# Substitutions in a minibinder against TsaE

The starting design is a 71-residue minibinder that lays its first and third helices across a face made mostly of β-strands. Its target is the tRNA threonylcarbamoyladenosine biosynthesis protein TsaE from Bacillota.

Target sequence: MALVWRTRSAGETEEFGRLLATVLLPGDVLCLHGDLGAGKTVLARGIARGLGITGPVTSPTFTLINEYSGRLPLYHMDVYRLDGPGDMADLGYEEYFYGDGVTLVEWAGRIEEVLPSERLDIYLKGFPGEPELREILLIPRGKRYEELVKELSALARAGY

Starting binder: DEEMVEEIVEMFFEVNDLKDNGELEELEEKLEEAIELAKEYIEELESEDPKDIVEILLEDMEEMLEEARNQ

Backbone model:
Amino acid sequence: MALVWRTRSAGETEEFGRLLATVLLPGDVLCLHGDLGAGKTVLARGIARGLGITGPVTSPTFTLINEYSGRLPLYHMDVYRLDGPGDMADLGYEEYFYGDGVTLVEWAGRIEEVLPSERLDIYLKGFPGEPELREILLIPRGKRYEELVKELSALARAGY
Amino acid sequence: DEEMVEEIVEMFFEVNDLKDNGELEELEEKLEEAIELAKEYIEELESEDPKDIVEILLEDMEEMLEEARNQ
């Protein structure tokens, strides 16, 4: 069951990330999709803040992986510059995907073959002419992520 | 494969907008269109990963269409 969420500012997108962080568990993998400027880094910052991380949160396009320590370890990957899943072996990706932290993956389509089959796929969409409006689609892949989305939806109704 | 998935995702955003705005006649018509295309793309997609994404959205749209027809 997919969930669509709307935000009207970067601040609201960040607050959605904070809310999402409250339902994350060790081993969760989130794949962020969307064009440049769609809000992926804003969402990632919100998630980081929700995990208690206070330092700068930036896109890892050139570092490939940024690691943060909060309530859970946060591993923020950007695989845009990789040529495919073969390049992932040098990163030791299994420690991130199957470890005790939360992994955020941008541009995940480039490494499809090595992604966990169970994960949360998140699509961000912006609107021409409405520069701060975003829609966020969450597609749960597997029972864990179906429960995640259900819990998140229930929290939204409770006014969190 | 990525382009086909993105097209279905865009249509999914559109049907949710129509639903939220109460545009029920347009919603039913758009759902029928999106469902047909999703079914076509599931047969055309080469990888299981994109197929799974489209199947999840297809199931949700089929549920939405049933609800819209029962109103």

On helix 1, the binder's V9, F12 and F13 cover a patch around the target's V4, Y123 and L137, while E10 pairs with target K125, and D17 and D20 with target R6. On helix 3, I56 and L57 rest on target I139, and D49 and D52 pair with target arginines. All structures and outcomes here are model predictions, with no experimental test behind them.

Every substitution is in the binder, and each step is made on, and compared with, the best design so far.

## Step 1: V9W and D49H

V9W with D49H is computed to be strongly unfavorable. W9 reaches further than valine and hydrogen-bonds to target E135, but the binder's F13 loses target Y123, K125 and L137, suggesting the two rings compete for space. H49 trades salt bridges to target R119 and R141 for a hydrogen bond to Y123.

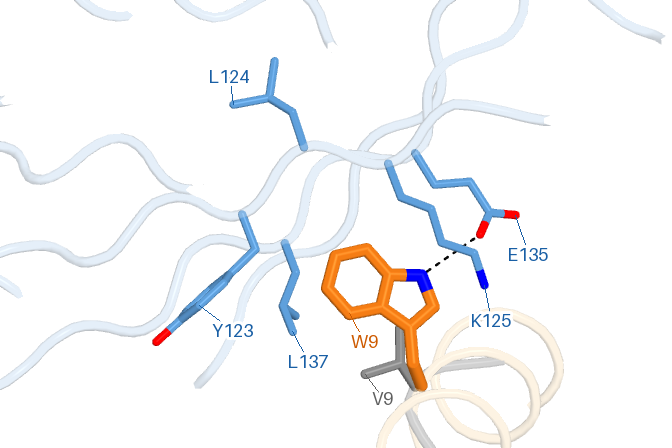
V9W near target Y123, K125, E135 and L137, with the old binder laid onto the new pose (old side chain gray, new orange, target residues blue). These views use one predicted model apiece and draw its polar contacts as dashes; the description keeps to bonds found in a majority of the models.

## Step 2: D52L and L57E

With D52L and L57E, the design is expected to be a much weaker binder. It has no reliable placement on the target. Leucine cannot keep D52's salt bridge to target R141, and glutamate would put a charge against the target's nonpolar I139.

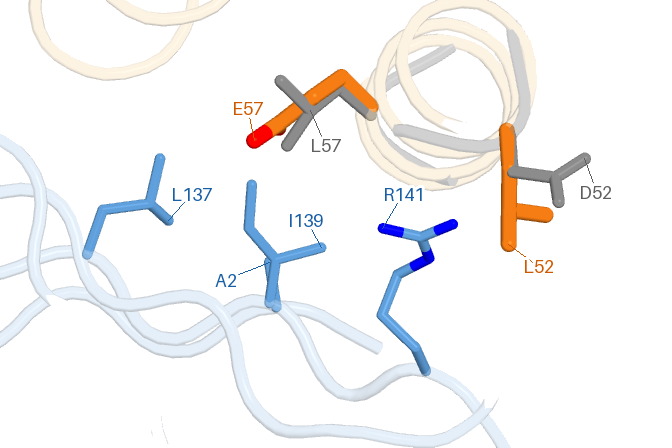
L57E and D52L laid onto the earlier pose, near target L137, I139 and R141.

## Step 3: S47R and L57K

S47R plus L57K is also computed to be highly unfavorable, and the binding pose becomes uncertain. The loop residue S47 only grazes target E112, so the likelier problem is a charge, positive this time, replacing the leucine on target I139.

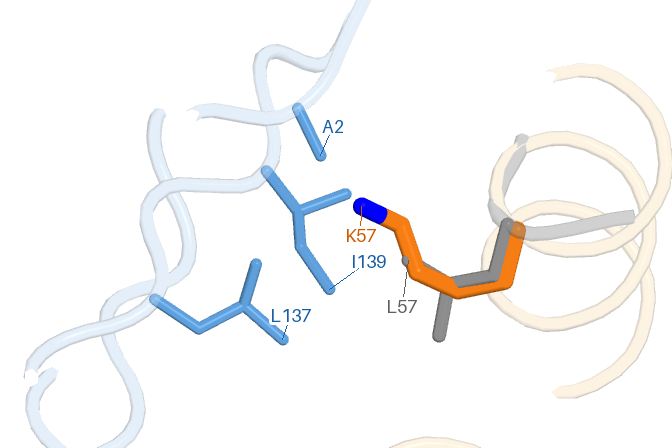
L57K laid onto the earlier pose, near target A2, L137 and I139.

## Step 4: F12Y, D49S and L57A

A much weaker binder is expected from F12Y, D49S and L57A. Y12 keeps phenylalanine's contacts with target A2, V4 and L137. S49 still reaches target R119 and R141, but through neutral hydrogen bonds, and A57 no longer holds I139. Lost charge pairing and lost packing may both contribute.

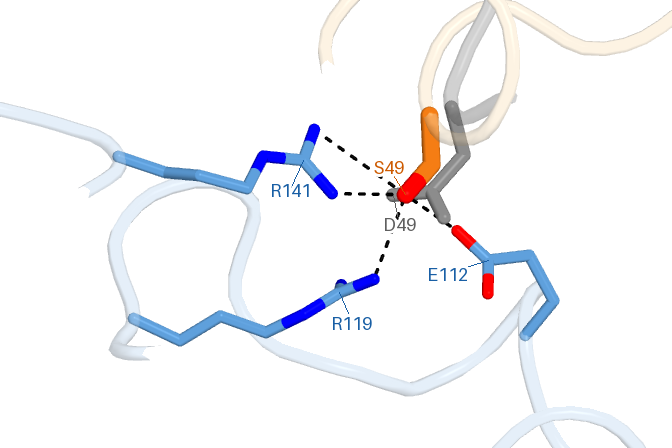
D49S with target E112, R119 and R141.

## Step 5: F13S and L57F

Combining F13S with L57F is computed to be very unfavorable, leaving no dependable pose. F13 spans the target's V4, Y123, K125 and E135 through L137, a surface that a small, polar serine could hardly cover. The effect of F57 cannot be separated out.

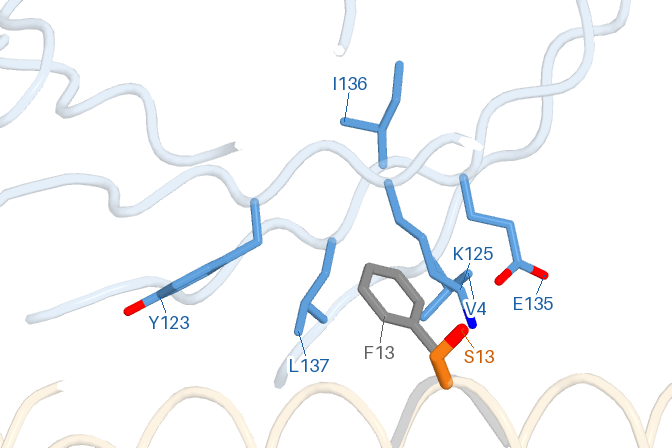
F13S laid onto the earlier pose, near target V4, Y123 and L137.

## Step 6: D17E and D49Y

The D17E and D49Y variant is expected to bind far more weakly. E17 loses the salt bridge to target R6 yet stays close to the like-charged E135. Y49 packs broadly and hydrogen-bonds to target H33 and D121, which apparently does not make up for the salt bridges lost at both positions.

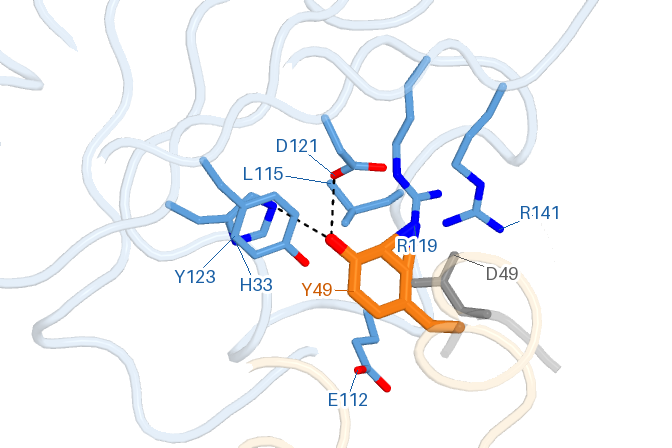
D49Y among target H33, E112, R119, D121 and R141.

## Step 7: E10D, F12M and D49N

Together, E10D, F12M and D49N are computed to be unfavorable. The shorter D10 drops the salt bridge to target K125, and M12 keeps L137 but lets go of A2 and V4. N49 hydrogen-bonds to target E112 and R141, but has no charge to offer the arginines.

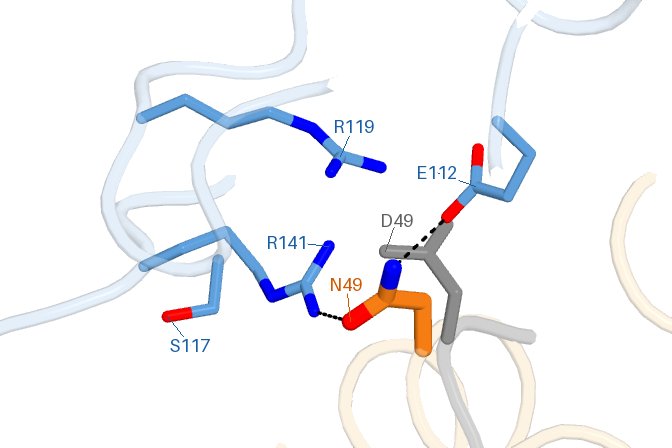
D49N beside target E112, R119 and R141.

## Step 8: F13Y and D17S

F13Y and D17S give what is expected to be a far weaker binder. No pose can be trusted. Tyrosine adds only a hydroxyl, which may fit poorly in F13's closely packed site, though serine also removes the charge that pairs with target R6.

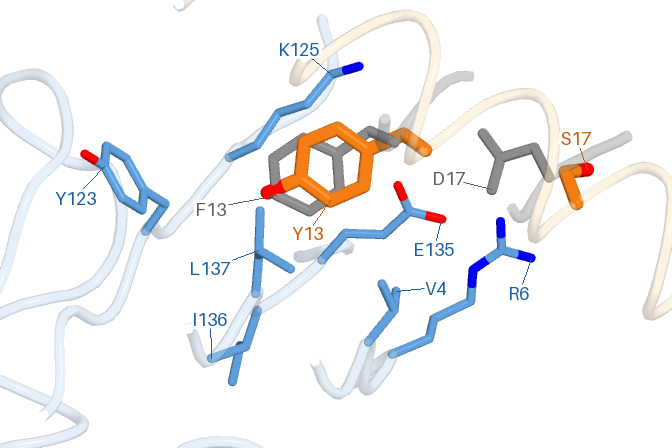
F13Y and D17S near target V4, R6, Y123 and E135.

## Step 9: V9H, F12W and I56F

The set V9H, F12W and I56F is computed to be heavily unfavorable. All three enlarge side chains already resting on the target, at Y123, L137 or I139. Crowding is plausible, but without a credible pose the cause stays open.

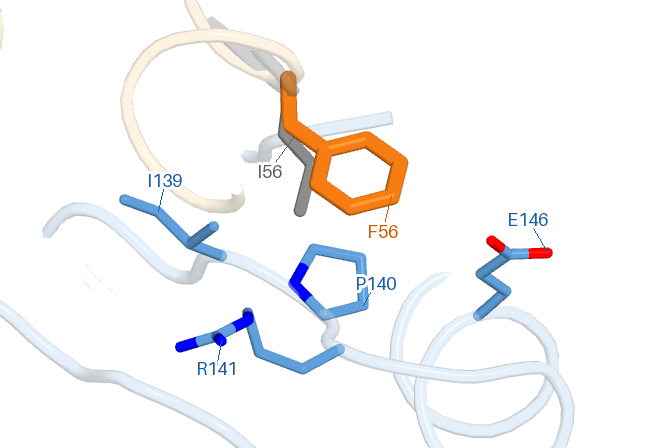
I56F laid onto the earlier pose, near target I139, P140 and R141.

## Step 10: F13W, S47A and I53A

Expected binding is much weaker with F13W, S47A and I53A. W13 touches the same target residues as phenylalanine, so its contacts do not explain the drop. A53 largely withdraws from target R141, and the binder's D20 loses its salt bridge to R6.

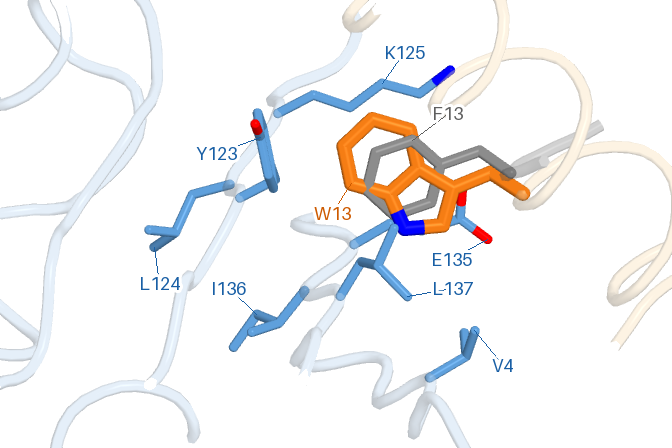
F13W against target V4, Y123, K125, E135 and L137.

## Step 11: F12L, D20E and P50L

F12L, D20E and P50L are computed to be an unfavorable combination. Like methionine, L12 holds only target L137, suggesting that it takes a ring to reach A2 and V4 too. E20 and L50 all but leave target R6 and E112, respectively, despite gains nearby on helix 3.

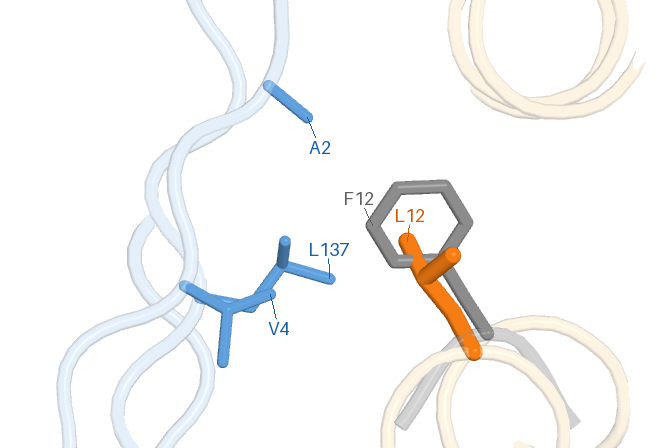
F12L beside target A2, V4 and L137.

## Step 12: V9A and D52T

Making V9A and D52T yields a design expected to be a far weaker binder, with its placement unresolved. Alanine offers less surface to target Y123 and L137, and threonine cannot form a salt bridge with R141. Either loss could matter.

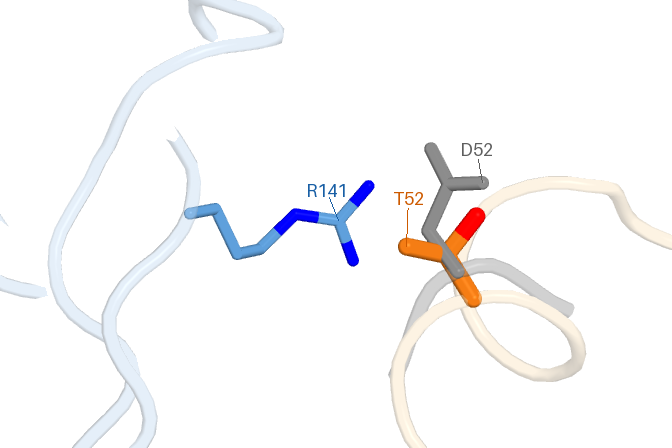
D52T near target R141.

## Step 13: F13N and D20S

The computed effect of F13N and D20S is strongly unfavorable, again with no convincing pose. Asparagine would put a polar amide where the ring covers target V4 and L137, while serine gives up a charge pair with R6.

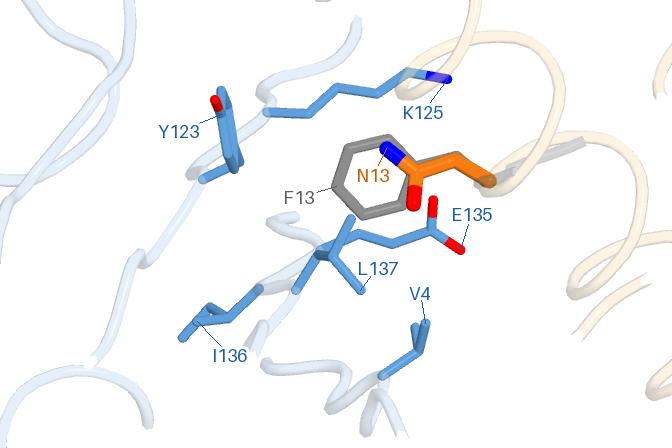
F13N laid onto the earlier pose, near target V4, Y123 and L137.

## Step 14: V9L, D17R and D60M

With V9L, D17R and D60M, the expectation is a much weaker binder. L9 loses target L137, and the binder's F12 and F13 shed contacts too. R17 lies against target F127 without a salt bridge, while D20 comes near the like-charged E135. M60 forfeits the hydrogen bond to target A2's backbone.

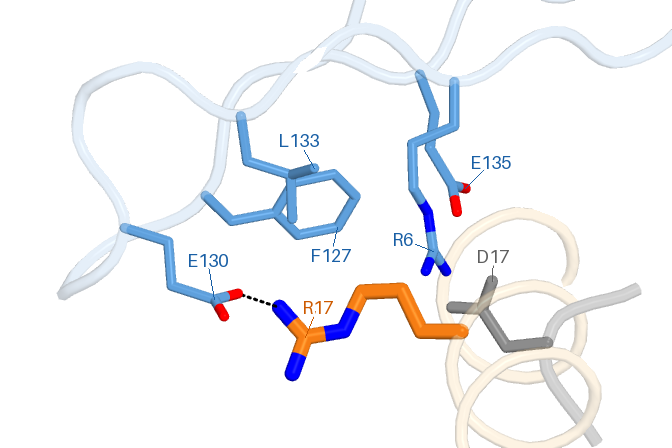
D17R near target R6, F127 and E135.

## Step 15: F13E, N16L and D60Q

F13E, N16L and D60Q are computed to be very unfavorable, and no pose is well supported. Glutamate would bring a negative charge onto a largely nonpolar patch beside target E135. That could mask whatever L16 does at target V4, or Q60 at A2.

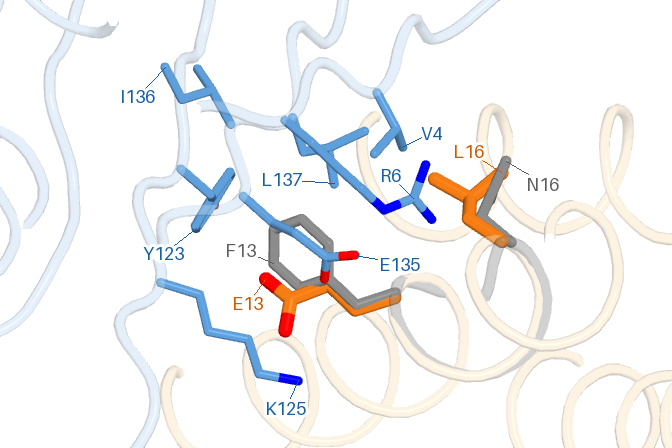
F13E and N16L laid onto the earlier pose, near target V4, E135 and L137.

## Step 16: V9W, D20Y and D49K

A design carrying V9W, D20Y and D49K is expected to be a weaker binder. The pose shifts and, as in step 1, W9 takes over target Y123, K125 and L137 from F13. Y20 leaves target R6, and K49 swaps both arginine salt bridges for a hydrogen bond to the backbone of target G109.

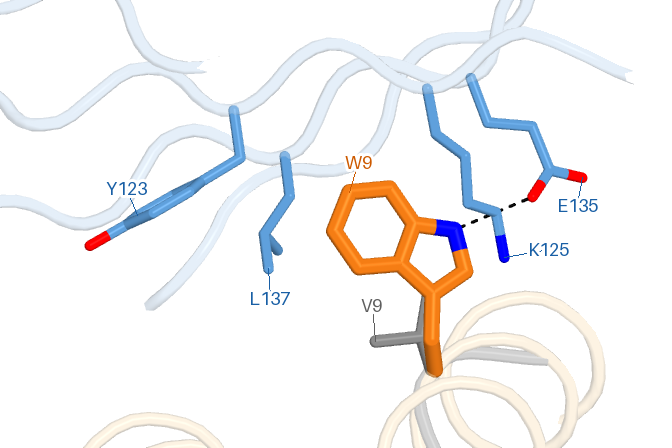
V9W near target Y123, K125, E135 and L137, with the old binder laid onto the new pose.

## Step 17: F13A and D20K

Pairing F13A with D20K is computed to be highly unfavorable. A13 retains only target V4, and the binder moves: V9 loses Y123, F12 loses L137, and K20 hydrogen-bonds to target Y160. The F13 ring seems to help position the whole helix.

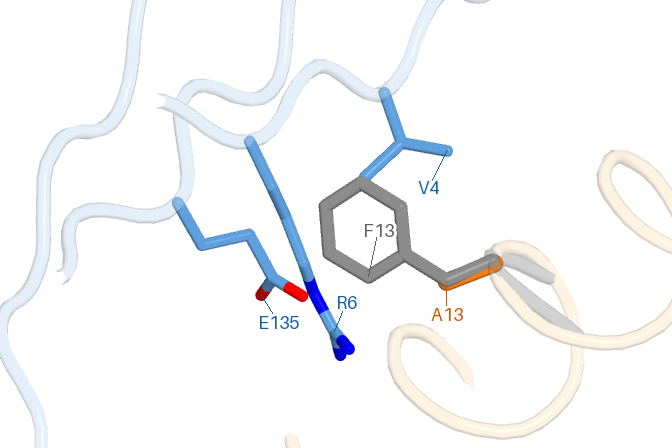
F13A near target V4, R6 and E135, with the old binder laid onto the new pose.

## Step 18: D17R and D20N

D17R with D20N is computed to be favorable, and both are carried forward. D17 pairs with target R6 but sits near the negative E135; R17 turns that repulsion into a salt bridge. N20 makes no lasting contact, so both R6 pairings prove dispensable here. R17 misses this bridge in step 14, so its benefit probably depends on context, perhaps on a neutral position 20 or undisturbed packing.

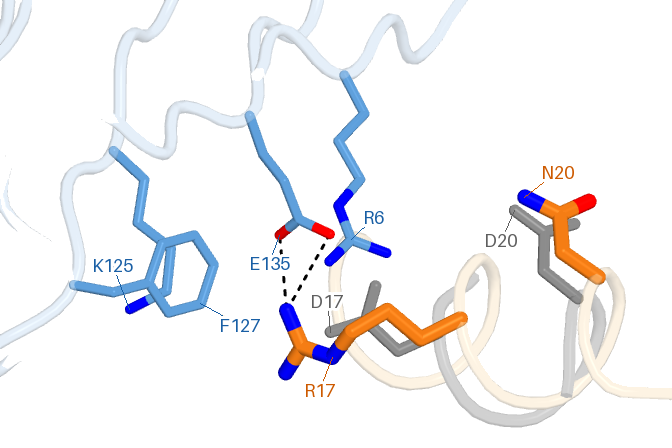
D17R and D20N near target R6, F127 and E135.

## Step 19: N16S, I56V and D60S

Adding N16S, I56V and D60S gives an expected stronger binder, and all three stay. S16 still touches target V4, and V56 keeps I139 while releasing R141. S60 leaves target M1 but preserves the hydrogen bond to A2's backbone. The binder's L57 now reaches target L137 as well, so smaller side chains may let the helices settle closer, though no single substitution can be credited.

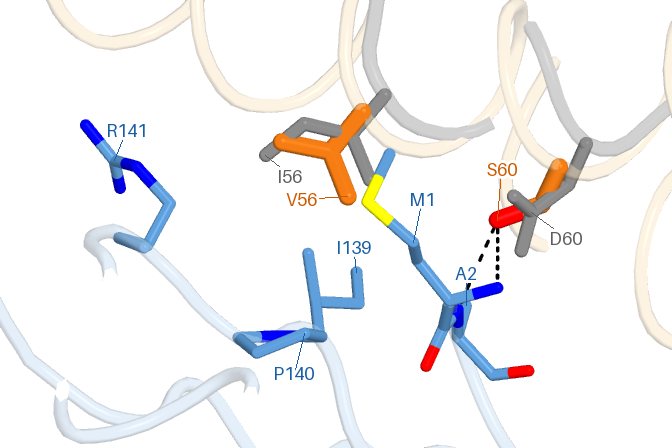
I56V and D60S near target M1, A2, I139 and R141.

## The resulting design

The best design overall carries N16S, D17R, D20N, I56V and D60S. It is expected to be a much stronger binder than the start, and its predicted interface is confident.

Final binder: DEEMVEEIVEMFFEVSRLKNNGELEELEEKLEEAIELAKEYIEELESEDPKDIVEVLLESMEEMLEEARNQ

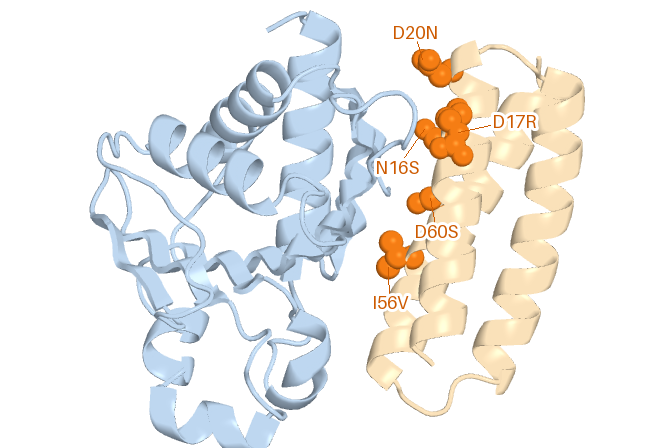
The final complex, with the target pale blue, the binder pale orange and side chains that differ from the start as orange spheres.

## What this target wants

The predictions favor a closely fitted nonpolar center: binder V9, F12 and F13 over target V4, Y123 and L137, with V56 and L57 on I139. Every variant that replaces V9, F12, F13 or L57 fares worse, although always alongside other substitutions.

Around that center, they favor matched charges: binder E10 for target K125, R17 for E135, D49 for R119 and R141, and D52 for R141, where I53 also packs. Small polar residues suit positions 16 and 60, with serine at 60 retaining the backbone hydrogen bond, and position 20 can be neutral.

The designs to avoid, on these predictions, put extra bulk at 9, small or polar residues at 13, or charge at 57, or give up the acids at 49 and 52.